# Redesigning a minibinder for a DUF924 family protein

The target was a DUF924 family protein from Salinivibrio kushneri.

Target sequence: MTALCKAGLAKGDDQALTPLQRVFFYLPLEHAEEETDQEEALFRFDQLRQQVSGEATAWYQQCFDYAHQHYDIIATFGRFPHRNAVMGRLSTPEERLWLSETDQHFGQG

Starting binder sequence: VKRTLSKKQVIDLFFKEGIFSKRSLLIDILGLFYSIEEVEEMIKENKNDKEKSERLKRALRVFKAYLKEIEREYLNYQ

The two are predicted to dock like this:
Amino acid sequence: MTALCKAGLAKGDDQALTPLQRVFFYLPLEHAEEETDQEEALFRFDQLRQQVSGEATAWYQQCFDYAHQHYDIIATFGRFPHRNAVMGRLSTPEERLWLSETDQHFGQG
Amino acid sequence: VKRTLSKKQVIDLFFKEGIFSKRSLLIDILGLFYSIEEVEEMIKENKNDKEKSERLKRALRVFKAYLKEIEREYLNYQ
């Protein structure tokens, strides 16, 4: 999925888009299990939040923070542990601990 | 095997924070839908600017391909 996005970035295709449209253009990079794609996503969202102003600034800051969260996971594990079951991958002990802590934070009623 | 996220489950995950916080699959699907519609109109508006219209057409391909992936991923978790 990232191949089309990366080819477009090389040609500057995102520069023909509005800032909001660019958020969605960069999504394939944010969801990639490749550190270099995550680095590109983080860079693009960082640039985007610096270019916008006014009431929208908080939204683009949140977009950057969300991209940073994805980057941190890939930098830690090289993959998204929450995809392991669906992809038929065994979780490592470190990934199981991380998944357990996430469930505990989200599971309180 | 039917382990999928419903719209309600996606919204609940969004509300509770984490990987799916304010950028849930539902919000991403809606954003891609509107971006596609806007870019289709922008292509018509820029038909006399070949370079810009070609950039927009390539961007449209990215949006459509990723929308299909997210929709398939969402439905396959049902």
């Amino acid at each position: 999925m990232t191949a089309l996005c990366k080819a477009g970035l090389a040609k500057g295709d995102d520069q023909a888009l509005t800032p909001l449209q660019r958020v969605f253009f960069y999504l394939p990079l944010e969801h990639a299990e490749e550190e270099t794609d995550q680095e590109e996503a983080l860079f693009r969202f960082d640039q985007l939040r610096q270019q916008v102003s006014g009431e929208a600034t908080a939204w683009y800051q949140q977009c950057f923070d969300y991209a940073h969260q994805h980057y941190d996971i890939i930098a830690t594990f090289g993959r998204f542990p929450h995809r392991n079951a669906v992809m038929g991958r065994l979780s490592t002990p470190e990934e199981r601990l991380w998944l357990s802590e996430t469930d505990q934070h989200f599971g309180q009623g | 095997v039917k382990r999928t996220l419903s719209k309600k489950q996606v919204i609940d995950l969004f509300f509770k924070e984490g990987i799916f916080s304010k950028r849930s699959l539902l919000i991403d699907i809606l954003g891609l839908f509107y971006s596609i519609e806007e870019v289709e109109e922008m292509i018509k508006e820029n038909k006399n600017d070949k370079e810009k219209s070609e950039r927009l057409k390539r961007a449209l391909r990215v949006f459509k391909a990723y929308l299909k992936e997210i929709e398939r991923e969402y439905l396959n978790y049902q």

Nothing was measured in a lab: every structure and every effect described here is a computed prediction.

## Step 1: A59K

Binder A59, in helix 3, sat against target L17 and F25. The A59K variant was predicted to bind far less avidly than the starting design and was dropped. No reliable binding pose emerged, probably because a long, charged lysine fitted poorly against this hydrophobic patch.

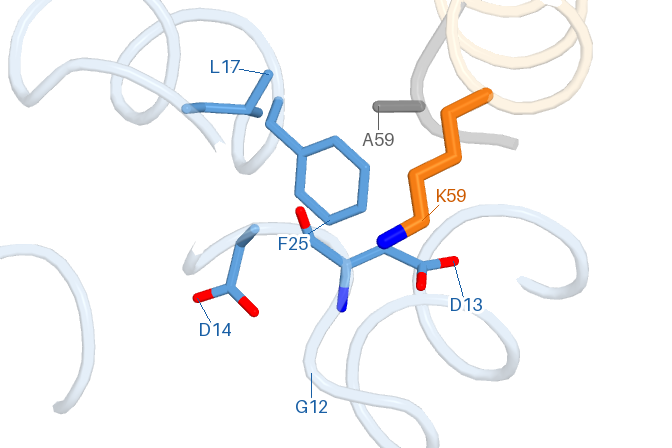
A59K overlaid on the earlier pose, with the old side chain gray, the new one orange and target residues, including L17 and F25, blue. These views use one predicted model apiece and draw its polar contacts as dashes; only those that persist from model to model count as bonds in the text.

## Step 2: F20Q

Binder F20, in a loop, had no consistent target contact. F20Q yielded a binder expected to grip about as firmly as the starting design, which remained the current lead. The glutamine found no partner either. Binder R23 left target E30 and Y66, while binder S24 gained a possibly compensating hydrogen bond to that tyrosine.

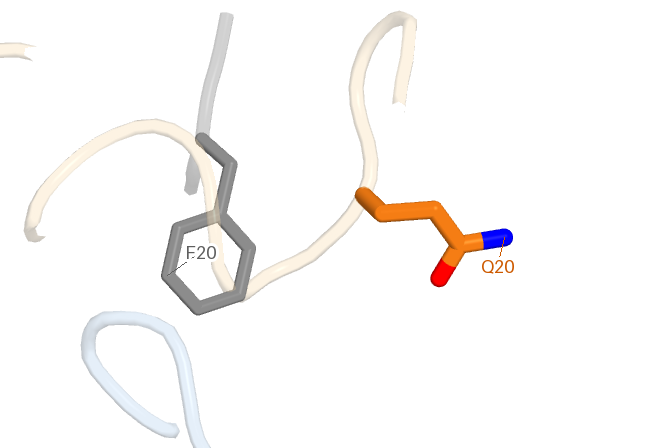
F20Q, with the old binder overlaid on the new pose and no target residue close enough to draw.

## Step 3: Y66E

The binder's own Y66, in helix 3, rested on target L27 and P28. In the predictions, Y66E appeared to boost binding, and it became the current lead. Glutamate kept both contacts and added a hydrogen bond to target H31, which binder I70 now touched too. Engaging this histidine probably outweighed the loss of binder R23's contacts.

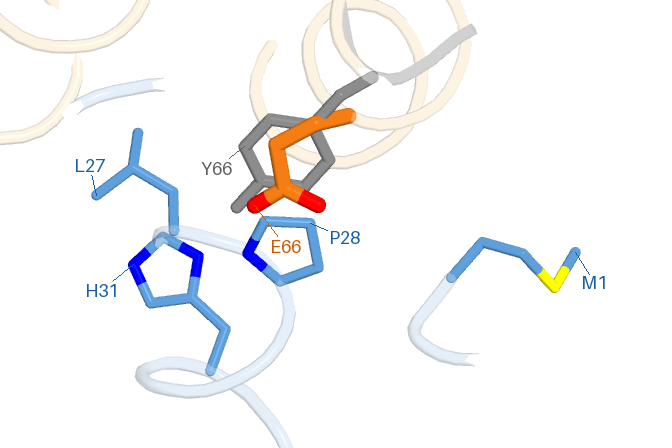
Y66E beside target M1, L27, P28 and H31.

## Step 4: E54K

Binder E54, in helix 3, made no lasting contact. The E54K variant was predicted to bind about as well as the current lead and was not kept. Lysine also stayed clear of the target, which may explain why reversing the charge mattered so little.

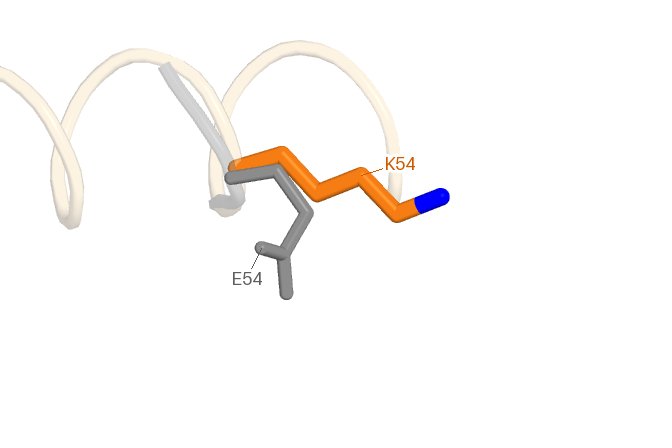
E54K, with no target residue near enough to show.

## Step 5: R55E

Binder R55, in helix 3, hydrogen-bonded to the backbone of target K11 and lay against D13 and A16. R55E yielded a far weaker predicted grip than the current lead's and was discarded. The variant could not be placed with confidence. Glutamate cannot donate that hydrogen bond, and target D13 probably repelled it.

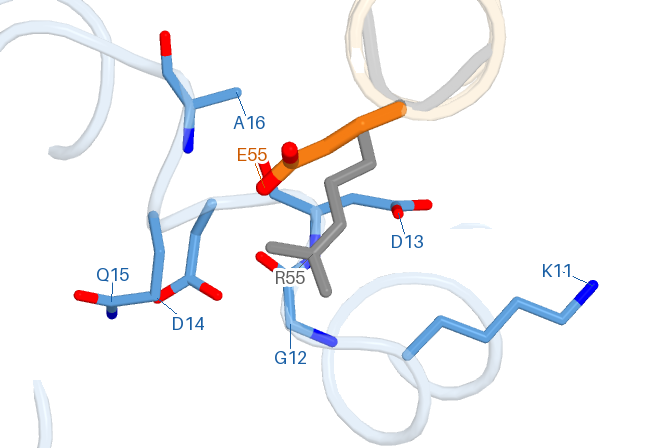
R55E overlaid on the earlier pose, near target K11, D13 and A16.

## Step 6: F20I, D28M and R61P

Binder F20 now grazed target F106, binder D28 in helix 2 leaned on target L27, and binder R61 in helix 3 brushed target L4. In the modelling, F20I, D28M and R61P together appeared to compromise binding severely, so the current lead stood.

I20 had no stable contact, M28 and P61 made only glancing ones, and binder R55 lost its hydrogen bond. Proline may have distorted helix 3, though its effect was not isolated.

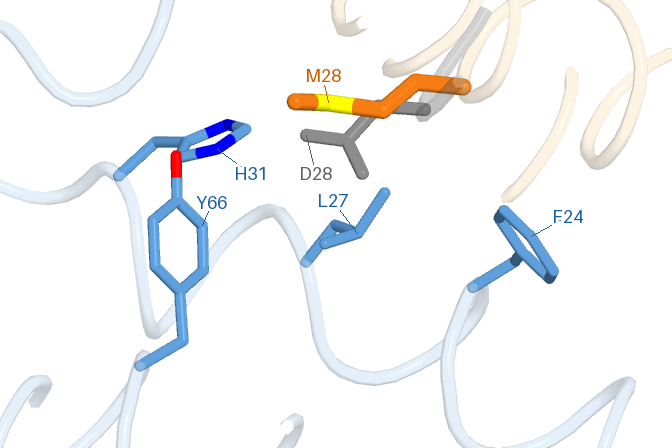
D28M among target F24, L27, H31 and Y66.

## Step 7: I11E, L13N and R55K

Binder I11 and L13, in helix 1, had no regular partners, while R55 met target K11, D13 and A16. The I11E, L13N and R55K variant was predicted to bind more avidly than the current lead and replaced it.

K55 preserved arginine's contacts and added a salt bridge to target D13. E11 touched target L20 and formed a backbone hydrogen bond with target W59, while N13 stayed free. Binder F14 also gained contact with target V23, and binder F15 with target C63 and Y66. Both the salt bridge and the broader interface may have helped, so no single substitution earned the credit.

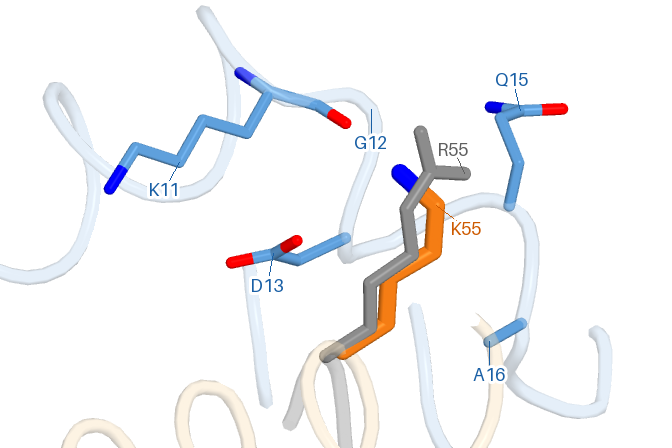
R55K beside target K11, D13 and A16.

## Step 8: D28E, A59V and Y77L

Binder D28 touched target L27 and hydrogen-bonded to H31, binder A59 faced target L17 and F25, and binder Y77 sat unengaged in a loop. D28E, A59V and Y77L yielded a binder expected to grip less firmly than the current lead, and it was set aside.

E28 retained its contacts but came close to the negative charge of target E30. V59 additionally reached target D13, L77 found no partner, and binder I19 lost target F80 and H82. Repulsion at position 28 and crowding at 59 were both plausible causes.

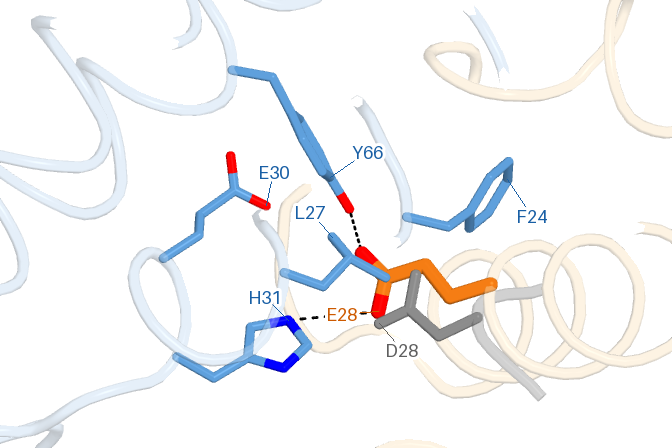
D28E near target L27, E30 and H31.

## Step 9: A59L

This substitution put leucine where binder A59 met target L17 and F25. In the predictions, A59L appeared to undermine binding badly, leaving the current lead in place. There was no dependable pose. Since leucine is hydrophobic like those neighbours, size was the likely problem.

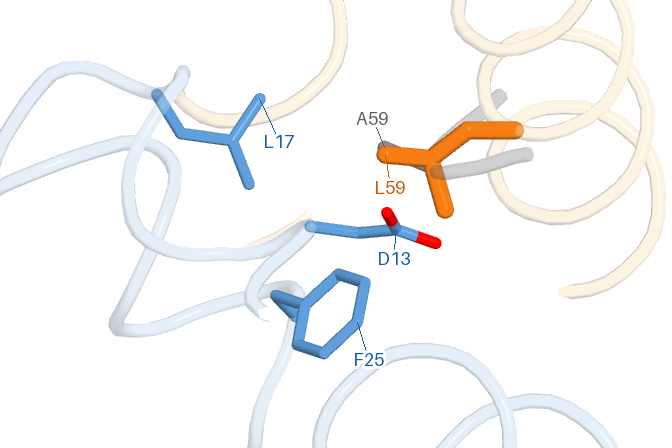
A59L overlaid on the earlier pose, beside target D13, L17 and F25.

## Step 10: K55H, E66I and Y77S

Binder K55 paired with target D13, binder E66 hydrogen-bonded to target H31, and binder Y77 remained free. The K55H, E66I and Y77S variant was predicted to bind less avidly than the current lead and was not carried forward.

The pose shifted. H55 hydrogen-bonded to target D13 without the salt bridge, I66 traded target H31 for M1 and F25, and S77 reached target Q108. Binder E11 and F14 also lost contacts. The new packing apparently could not repay these combined losses.

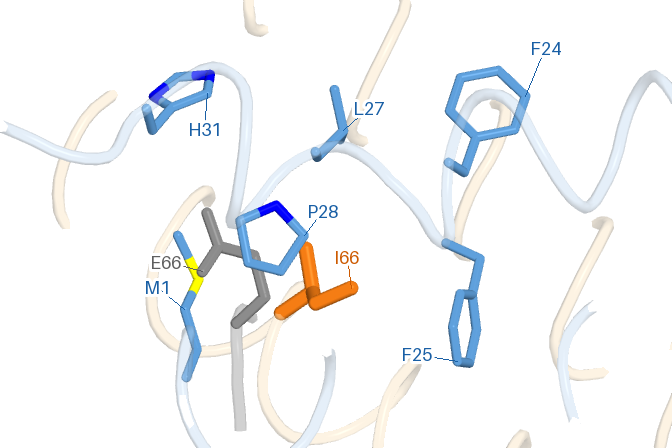
E66I among target M1, F25, L27, P28 and H31.

## Step 11: F14A, I19G and E66Y

Binder F14, in helix 1, nestled among target V23, F24, W59, C63 and Y66. The binder's loop residue I19 lay against target Y66, Q69, H70, I73, F80 and H82, while binder E66 held target H31. F14A, I19G and E66Y yielded a far looser predicted grip, and the current lead stayed.

In a shifted pose, A14 and G19 made no lasting contact, and the restored tyrosine touched target H31 without a hydrogen bond. Removing two large hydrophobic side chains probably added to the cost of losing that bond.

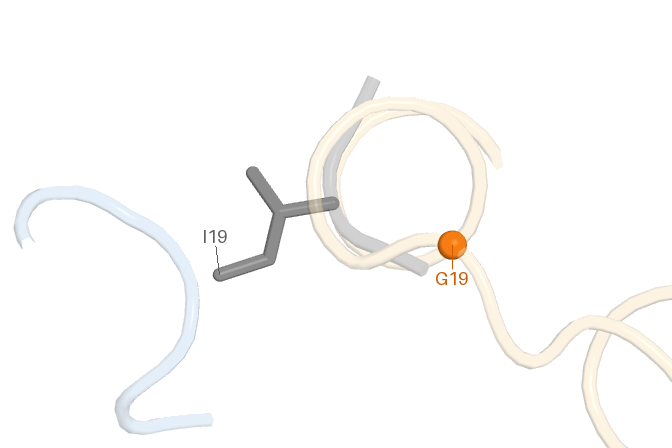
I19G, with the old binder overlaid on the new pose and no target residue within drawing range.

## Step 12: F14M, F20A and K55L

Binder F14 occupied its largely aromatic patch, and K55 paired with target D13. Binder F20, unengaged at the start, by now rested on target H31, F80, H82 and R83. As modelled, F14M, F20A and K55L appeared to weaken binding greatly relative to the current lead and were rejected.

Neither M14 nor A20 held the target, and L55 merely rested against target D13. The loss of both aromatic rings, the positive charge or all three could have been responsible.

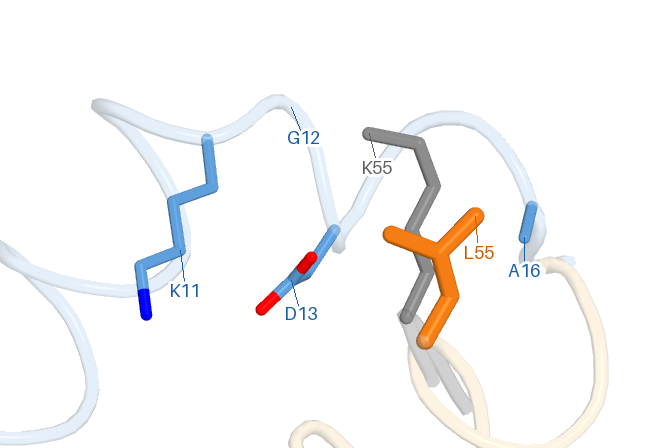
K55L beside target K11, G12, D13 and A16.

## Step 13: R61Y

Binder R61 only skimmed target L4. The R61Y variant was expected to bind about as well as the current lead and was not adopted. Tyrosine made the same faint contact, suggesting a peripheral position.

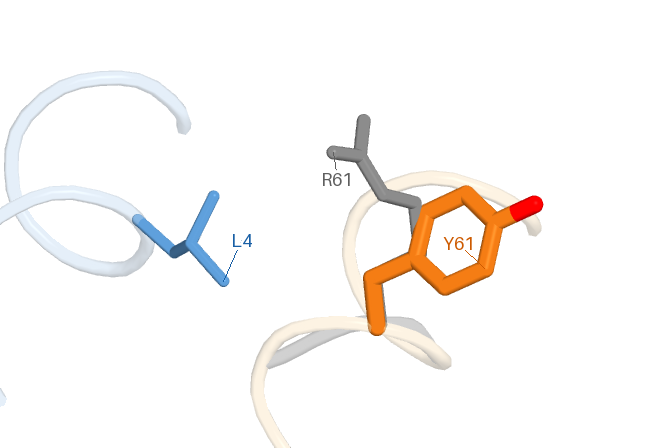
R61Y next to target L4.

## Step 14: A59W

Here the largest side chain replaced binder A59, against target L17 and F25. A59W yielded a binder predicted to grip far less firmly than the current lead, and it was dropped. As with lysine and leucine, no convincing pose emerged, consistent with very little room at this site.

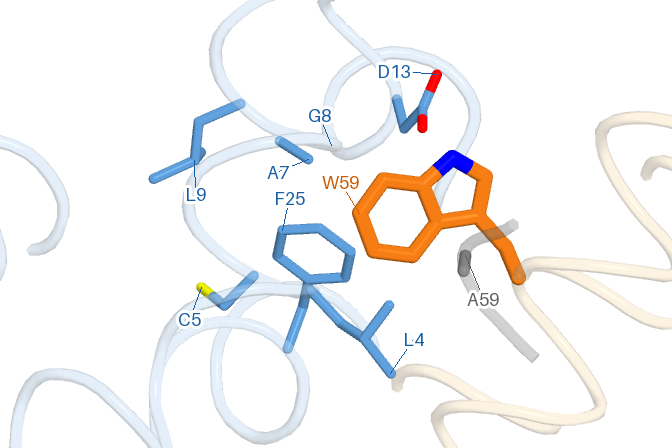
A59W overlaid on the earlier pose, near target L4, C5, D13 and F25.

## Step 15: G18N, E38L and A65M

Binder G18, in a loop, grazed target Y66. Binder E38, in helix 2, hydrogen-bonded to target Q21, and binder A65, in helix 3, brushed target L4. In the predictions, G18N, E38L and A65M appeared to compromise binding heavily, so the current lead was retained.

Without a trustworthy pose, contacts could not explain the result. Leucine's inability to hydrogen-bond to target Q21 and the loss of glycine's flexibility were both candidates.

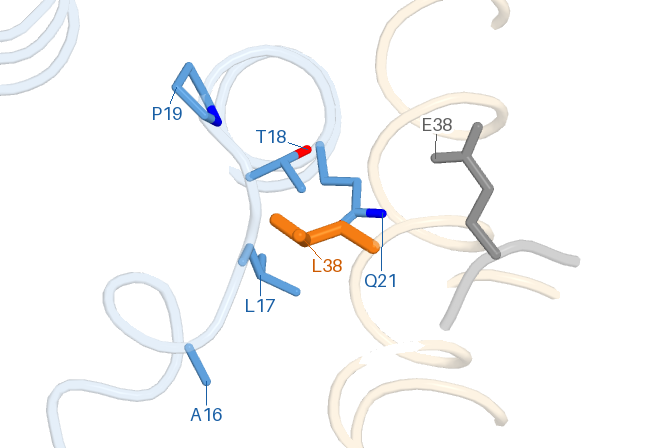
E38L overlaid on the earlier pose, near target L17, T18, P19 and Q21.

## Step 16: I19V

Binder I19 filled the patch around target H70, I73 and F80, and valine shortened it by one carbon. The I19V variant was predicted to bind less avidly than the current lead and was not kept. V19 had no stable contact, and binder E11 and F14 lost contacts too. Isoleucine's extra reach may have helped seat both the loop and helix 1.

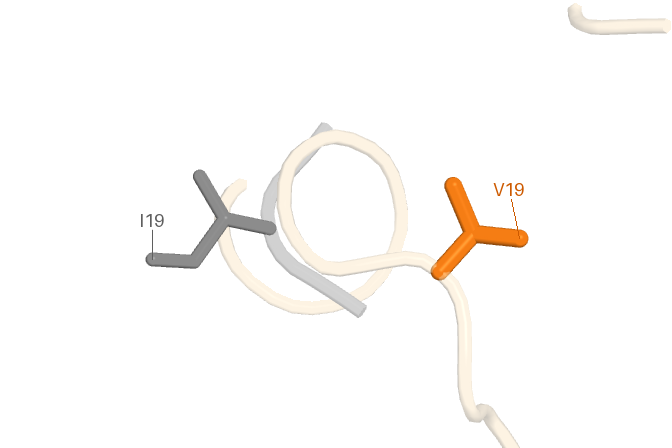
I19V, with the old binder overlaid on the new pose and no target residue close enough to show.

## The final design

The best design came from step 7 and carried I11E, L13N, R55K and Y66E. It was predicted to bind far better than the start, with a confidently modelled interface.

Final binder sequence: VKRTLSKKQVEDNFFKEGIFSKRSLLIDILGLFYSIEEVEEMIKENKNDKEKSEKLKRALRVFKAELKEIEREYLNYQ

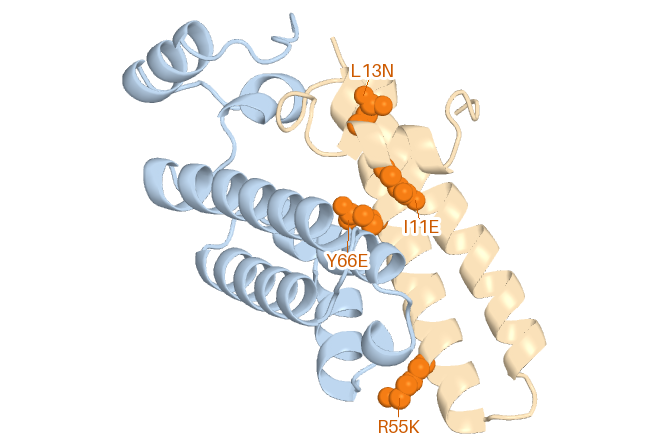
The final complex, with the target pale blue, the binder pale orange and side chains that differ from the start as orange spheres.

## What this target wants from a binder

Along the binder's helix 3, the predictions favored a tiny alanine at 59 against target L17 and F25, with binder V62 and F63 supplying hydrophobic packing nearby. Polar contacts flanked this core: a positive side chain at binder position 55 beside target D13, and glutamate at 66 for target H31. On helix 2, binder D28 and E38 hydrogen-bonded to target H31 and Q21, though neither was changed alone.

The predictions also favored large hydrophobic side chains at binder positions 14, 15, 19 and 20, covering the target's aromatic surface around W59, Y66 and F80. The clearest evidence was for isoleucine at 19. The phenylalanines were supported only by their contacts and, at 14 and 20, by combined substitutions. Binder positions 54 and 61 tolerated lysine and tyrosine, respectively.

The predictions argued most directly against bulk at binder position 59, negative charge at 55 and a shorter side chain at 19. More tentatively, they discouraged proline within helix 3 and a longer acidic side chain at 28, close to target E30.